# Fitting a nanobody to a helical patch on a streptococcal protein

How do you cover an oily patch when charges crowd in on every side? That is the problem posed by our target, a DUF4947 domain-containing protein from Streptococcus. Its helices present a tryptophan and several aliphatic side chains among arginines, aspartates and glutamates, and any charge that a binder takes out of water needs a partner in return. Every structure and binding effect we discuss comes from computation, and none has been measured.

Here is the target: MEDLPANASEAPTDKIYATGDSVVYYRKDGDTLEAATPDYEGYTKNFVQKILGEPENVLNDPKYLVETFSEKERENLVKLYQEGHLTDEQLRAFWAGAIDIAQATRFGQTYTVYIYKQGQVQLVFKEDNLIYITPNPEVLYFN

And here is the starting nanobody: DVQLQASGGGSVQAGGSLRLSCVASQNIFENYIYGWYRQVPGSQRERVALIADDSTFYAGSVEGRFTISRDNAKNSIYLQMNNLKPEDSAVYYCRADRRGSYWGQGTQVTVSS

Here is the predicted structure of the unmutated complex.
């Protein structure tokens, strides 16, 4: 078990930290890391690809984001919740996040989505910055 | 904001049935999570059932006896409660979640032996 790093530049090169909370976060407070407001700083597309490899698909079509992304992500979240991997609060928070991304796209925001694990893991980038990742038990423990 | 109004509570003998209804002030969308919670005086509210899109989830104590459902045409969420037991007595609240949580005012269910 490793301590959570303060940010992506201090993180192990073979892991992306997703705690299964509504927010992937860590923050240094004194000598310890604690859950806090998310800090995806340094989780660029290049950094993510070094850790996870090439995505199975890269999608930036607003139609996908509006019509498909949220539905697919909600299916992912239901499965995780059914399997006992999410609390009620986590389910609600990630559910809202997926819907908010679709809504922002309807109003002109652009995103890039990386697809992994046959759609079970979706990462969303605003420009070159990660802003959302499917909470996934395998992501938390990278084999 | 969503306003929720719960109804359908009442008194019933053990083994009986009740159907709770919750009418929302805005269209029921599949992109909200809806639920029923219950509370006895002096205790915290506990989850009874959730519906997220087409998927339903229940507390272990009610599984097999209660059914949550949604009727988008009537803008309503339901809880069908069968084989009621005295321990099911509580105030029942409906809830809708998206960017915030919205609660109904509650409806009393009393189950006598």
């Amino acid at each position: 078990m490793e301590d959570l790093p303060a940010n992506a530049s201090e993180a192990p090169t073979d892991k992306i930290y997703a705690t299964g909370d509504s927010v992937v976060y860590y923050r240094k407070d004194g000598d310890t890391l604690e859950a806090a407001t998310p800090d995806y700083e340094g989780y660029t597309k290049n950094f993510v690809q070094k850790i996870l490899g090439e995505p199975e698909n890269v999608l930036n079509d607003p139609k996908y984001l509006v019509e498909t992304f949220s539905e697919k992500e909600r299916e992912n979240l239901v499965k995780l919740y059914q399997e006992g991997h999410l609390t009620d609060e986590q389910l609600r928070a990630f559910w809202a996040g997926a819907i908010d991304i679709a809504q922002a796209t309807r109003f002109g925001q652009t995103y890039t989505v990386y697809i992994y694990k046959q759609g079970q893991v979706q990462l969303v980038f605003k420009e070159d910055n990660l802003i959302y990742i499917t909470p996934n038990p395998e992501v938390l423990y990278f084999n | 904001d969503v306003q929720l109004q719960a109804s359908g509570g009442g008194s019933v003998q053990a083994g009986g049935s009740l159907r709770l209804s919750c009418v929302a002030s805005q269209n029921i969308f599949e992109n909200y999570i809806y639920g029923w919670y219950r509370q006895v005086p002096g205790s915290q509210r506990e989850r009874v059932a959730l519906i997220a899109d087409d998927s339903t989830f229940y507390a272990g104590s009610v599984e097999g006896r209660f059914t949550i459902s949604r009727d988008n045409a009537k803008n309503s969420i339901y809880l069908q409660m069968n084989n009621l037991k005295p321990e099911d007595s509580a105030v029942y609240y409906c809830r809708a979640d998206r960017r915030g949580s919205y609660w109904g005012q509650g409806t009393q269910v009393t189950v006598s032996s």

At the start, binder Asn31, Ile33, Ala52 and Asp53 gather around target Trp95. The binder's CDR3 loop pairs Asp97 with target Arg92, and Arg98 and Arg99 with target Asp100. All substitutions are in the binder, and numbering runs sequentially along each chain, without an antibody scheme.

## Around target Trp95 and Arg74

We begin with Asn31Phe in CDR1 and Leu50Arg in CDR2, and computed binding goes down sharply. Binder Asn31 makes a backbone hydrogen bond to target Trp95 and rests against Ile99, while binder Leu50 only grazes target Tyr81 and Arg92. The variant cannot be placed reliably, so crowding by the ring and repulsion between arginines are only possibilities.

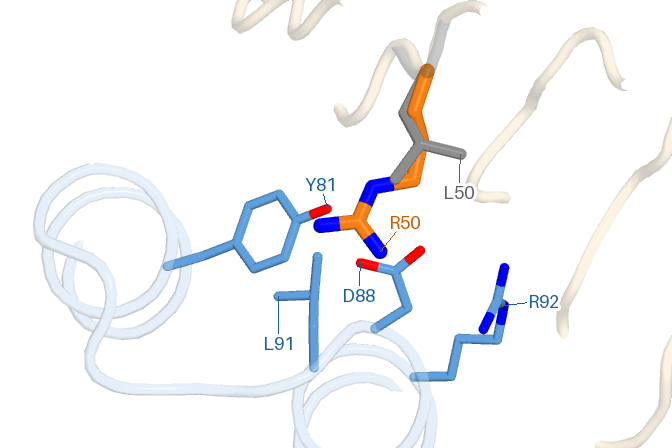
Leu50Arg is overlaid on the earlier pose near target Tyr81, Asp88 and Arg92, with the old side chain gray, the new one orange and target residues blue. Dashes in these pictures mark polar contacts in a single prediction; the text counts only contacts that most of the models share.

Next, Ile33Leu in CDR1 with Asp53Glu in CDR2 underperforms the start in silico. Leucine keeps isoleucine's contacts with target Leu91, Arg92 and Trp95. Glutamate still touches that tryptophan and forms the salt bridge to target Arg74, now packing against it too. These contacts don't explain the loss.

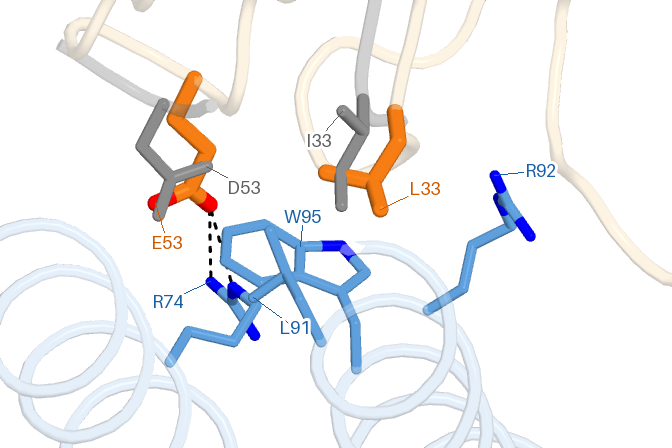
Ile33Leu and Asp53Glu are shown with target Arg74, Leu91, Arg92 and Trp95.

With Asn31Asp and, in CDR3, Arg95Tyr, predicted affinity is far lower than at the start. Binder Asp31 keeps the old contacts and adds a hydrogen bond to target Gln103. Binder Tyr95 still lies against target Arg92, offering a hydrogen bond in place of a like charge. Both look attractive, so the contacts again leave us without a reason.

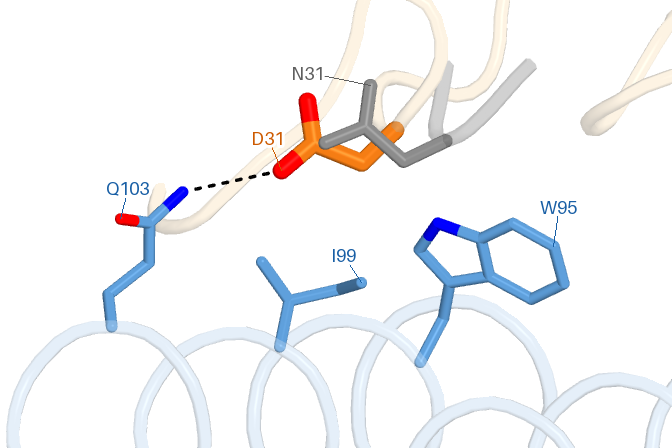
Asn31Asp appears beside target Trp95, Ile99 and Gln103.

Combining Ile33Glu with Asp53Arg is expected to hurt badly. No dependable pose emerges, but we can reason from the old one. An acid replaces the hydrocarbon against target Leu91 and Trp95, and a positive charge replaces the partner of target Arg74. Either could be costly.

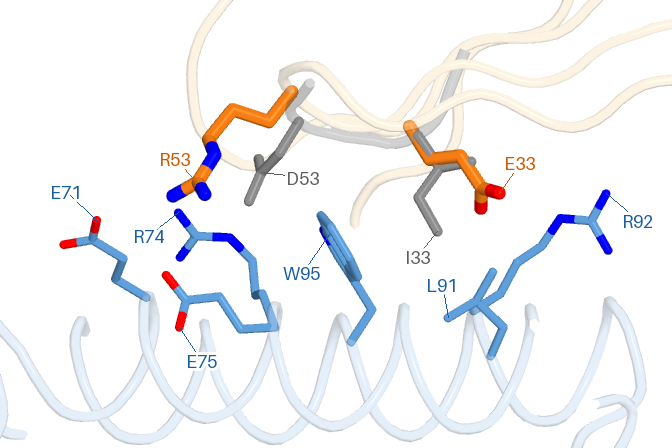
Ile33Glu and Asp53Arg are laid onto the earlier pose near target Arg74, Leu91, Arg92 and Trp95.

Pair Asp53Glu with Asp97Val, and computed binding falls far below the start. The original aspartates form salt bridges with target Arg74 and Arg92, respectively, and valine cannot keep the second. That may be why this variant fares worse than the earlier one with Asp53Glu, though its own pose is uncertain.

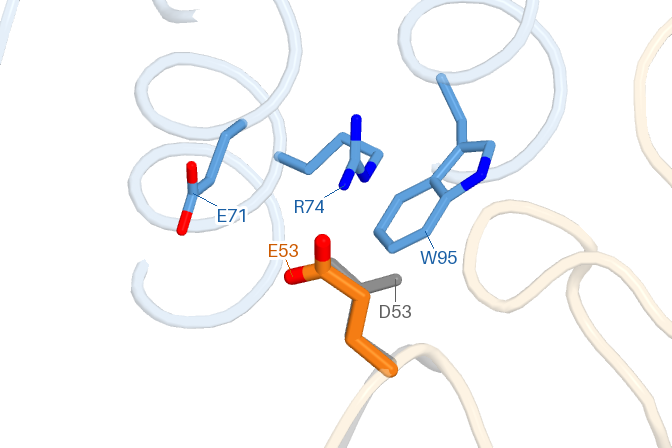
Asp53Glu is superimposed on the earlier pose beside target Glu71, Arg74 and Trp95.

Ile28Asn in CDR1 with Asp53Met outperforms the start in silico. Binder position 28 has no steady contact before or after. Methionine gives up the salt bridge and lies against target Arg74, Glu75 and Trp95, while binder Ser55 and Arg95 stop packing on target Val78 and Arg92, respectively. A flexible nonpolar chain may suit the tryptophan ring and the carbon stems of its charged neighbours, but we cannot separate the two substitutions. Both carry forward in the best design so far.

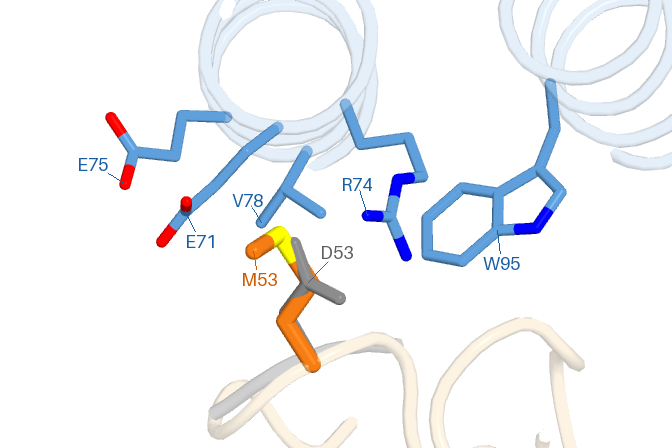
Asp53Met is shown near target Arg74, Glu75 and Trp95, with the old binder laid onto the new pose.

## Across the face, from target Tyr81 to Asp100

On that background, Ile33Val with Phe57Tyr in CDR2 sends predicted affinity much lower. Valine shortens the side chain that meets target Leu91, Arg92 and Trp95, and tyrosine adds a hydroxyl to the ring against target Tyr81 and Gln82. Either might spoil a close fit, but there is no trustworthy pose to check.

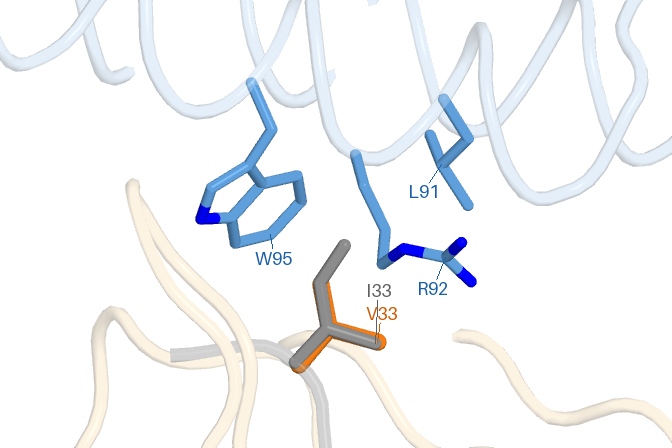
Ile33Val is overlaid on the earlier pose among target Leu91, Arg92 and Trp95.

In CDR3, Asp97Gln with Arg99Leu greatly underperforms the best design so far in silico. These substitutions remove charges that pair with target Arg92 and Asp100. Lost salt bridges are a plausible cause, although the new complex is too uncertain to read.

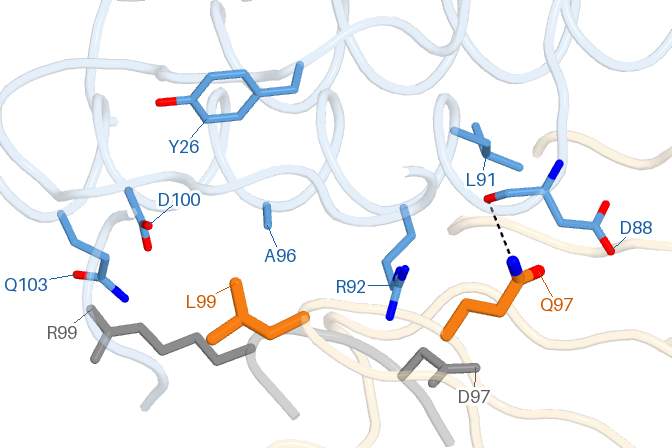
Arg99Leu and Asp97Gln appear with target residues including Arg92, Ala96 and Asp100.

With Asn31Asp and Met53Asp, computed binding stays about level. Binder Asp31 adds its hydrogen bond to target Gln103, binder Asp53 trades methionine's broader packing for the salt bridge to target Arg74, and binder Ser55 regains target Val78. The effects may be small or may cancel. We keep the best design so far, with its methionine.

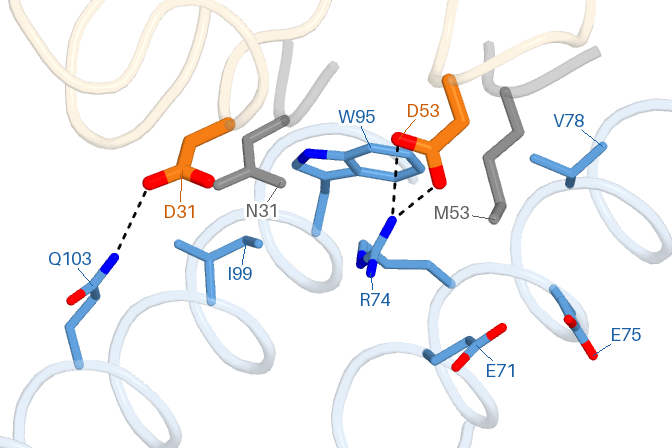
Asn31Asp and Met53Asp are shown with target Arg74, Val78, Trp95 and Gln103.

## Around target Arg92 and the Gln82 flank

Now take Asn31Asp with Ser101Arg in CDR3: predicted affinity is higher. Binder Asp31 simply keeps asparagine's contacts. Where serine had no steady partner, binder Arg101 forms a salt bridge with target Glu89 and lies against Arg92, despite their like charges.

The loop's other contacts shift as well. Binder Arg98 and Arg99 gain backbone hydrogen bonds to target Arg92, which loses its salt bridge with binder Asp97, its packing with binder Ile33 and its closeness to binder Arg95. The new arginine plausibly drives the gain, though it is not tested alone. Both substitutions join the best design so far.

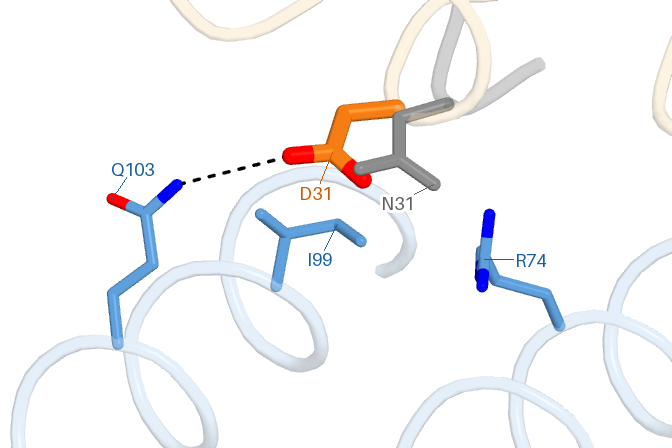
Asn31Asp is drawn with target Arg74, Ile99 and Gln103.

In CDR2, Ser55Lys with Phe57Trp is expected to make little difference. By now binder Ser55 hydrogen-bonds to target Gln82, and lysine exchanges that for packing on target Val78. Tryptophan keeps phenylalanine's contacts with target Tyr81 and Gln82 and also reaches Val78. Extra packing may just offset the lost bond, and neither substitution is kept.

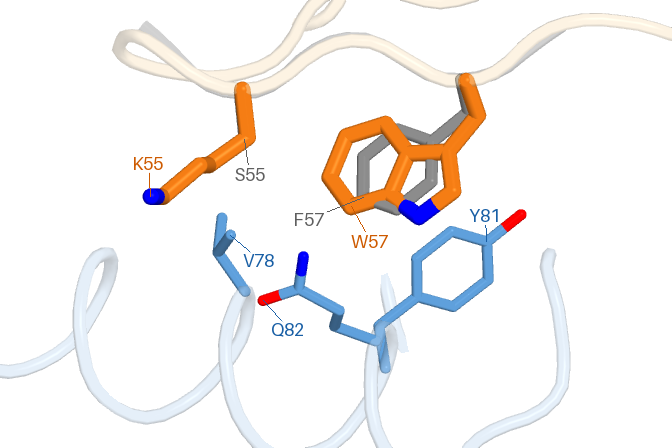
Phe57Trp and Ser55Lys are shown beside target Val78, Tyr81 and Gln82.

Back in CDR3, Asp97Phe with Gly100Ile takes computed binding down steeply. Phenylalanine rests on target Arg92 as aspartate did, while isoleucine finds no steady contact where glycine brushed that arginine. Elsewhere, binder Glu30 loses a backbone hydrogen bond to target Arg74, binder Asp31 and Arg98 lose packing, and binder Arg95 again nears target Arg92. Perhaps the added bulk reshapes the loop and shifts the nanobody.

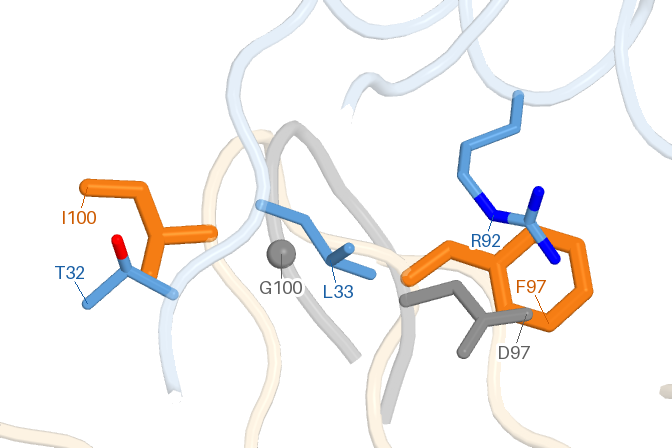
Asp97Phe and Gly100Ile appear with target Thr32, Leu33 and Arg92.

For Tyr32Gln in CDR1 with Arg101Ile, predicted affinity is far lower. Either residue at binder position 32 only skims target Trp95. Isoleucine still touches target Arg92 but cannot pair with Glu89, and the backbone hydrogen bonds from binder Glu30 and Arg98 disappear. This fits a useful role for binder Arg101, though the tyrosine could also be supporting its own loop.

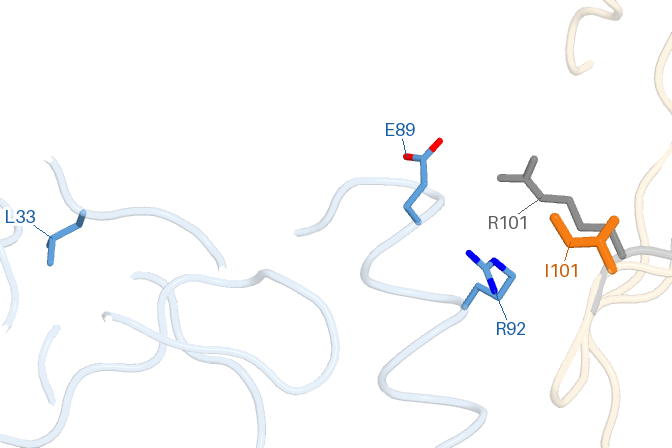
Arg101Ile is shown near target Leu33, Glu89 and Arg92.

Ser55Val with Phe57Tyr underperforms in silico. Valine replaces the hydrogen bond to target Gln82 with packing on Val78 and Gln82, while tyrosine keeps the ring's contacts. The lysine variant loses that bond too without a net cost, so the bond alone is an incomplete explanation. Phe57Tyr appears in two losing variants, which makes its hydroxyl a suspect, but an unproven one.

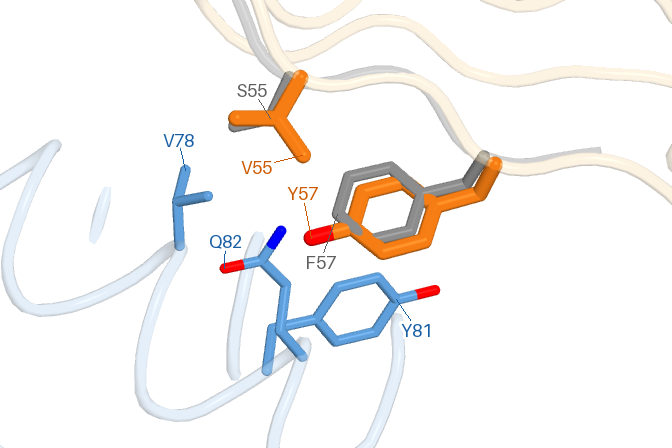
Phe57Tyr and Ser55Val are drawn beside target Val78, Tyr81 and Gln82.

## Near target Asp100 and Gln103

Asn28Tyr with Arg98Val is expected to hurt severely. Tyrosine reaches target Gln103 and Arg106, where asparagine had no steady partner. Valine, however, loses everything binder Arg98 held on the target: the backbone hydrogen bond to Arg92, packing on Ala96 and Ile99, and the salt bridge to Asp100. Binder Arg99 and Arg101 also lose contacts with target Arg92. New contacts from binder Tyr28, Tyr32 and Tyr37 apparently cannot make up for a loosened CDR3.

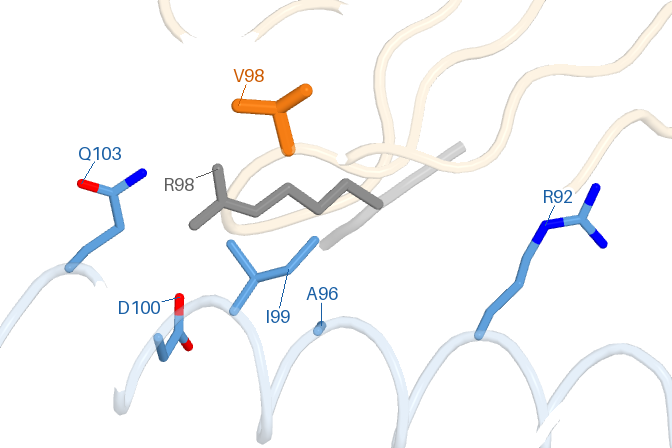
Arg98Val appears with target Arg92, Ala96, Ile99, Asp100 and Gln103.

## The whole interface

The best design overall carries Ile28Asn, Asn31Asp, Asp53Met and Ser101Arg. Its predicted affinity is far higher than the start's, and its interface is modelled with confidence.

Here is its sequence: DVQLQASGGGSVQAGGSLRLSCVASQNNFEDYIYGWYRQVPGSQRERVALIAMDSTFYAGSVEGRFTISRDNAKNSIYLQMNNLKPEDSAVYYCRADRRGRYWGQGTQVTVSS

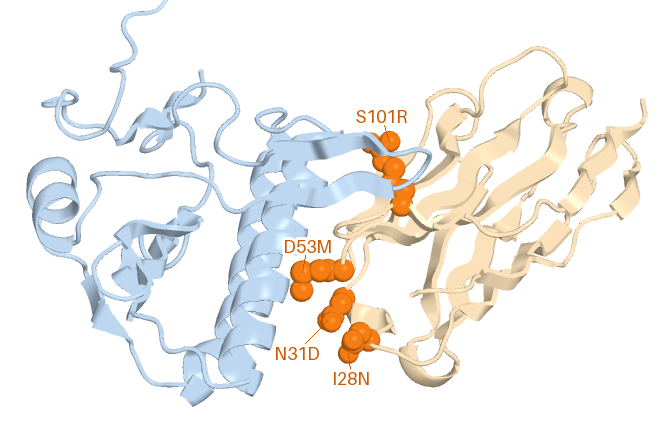
The final complex shows the target in pale blue and the binder in pale orange, with side chains that differ from the start as orange spheres.

So what does this target want? The predictions favor nonpolar cover for target Trp95, supplied by binder Ile33, Ala52 and Met53, although aspartate remains workable at position 53. Binder position 31 bonds through the backbone and accepts asparagine or aspartate. Against target Tyr81 and Gln82, they favor binder Phe57 with Ser55, with tryptophan and lysine together doing about as well.

In CDR3, they favor binder arginines at 98 and 99 facing target Asp100, another at 101 facing target Glu89, and a backbone that can hydrogen-bond to target Arg92. The cautions all come from paired substitutions, but the predictions argue against replacing those arginines with hydrophobic residues, altering binder Ile33, Asp97 or Gly100, putting tyrosine at binder position 57, or pointing a positive charge at target Arg74.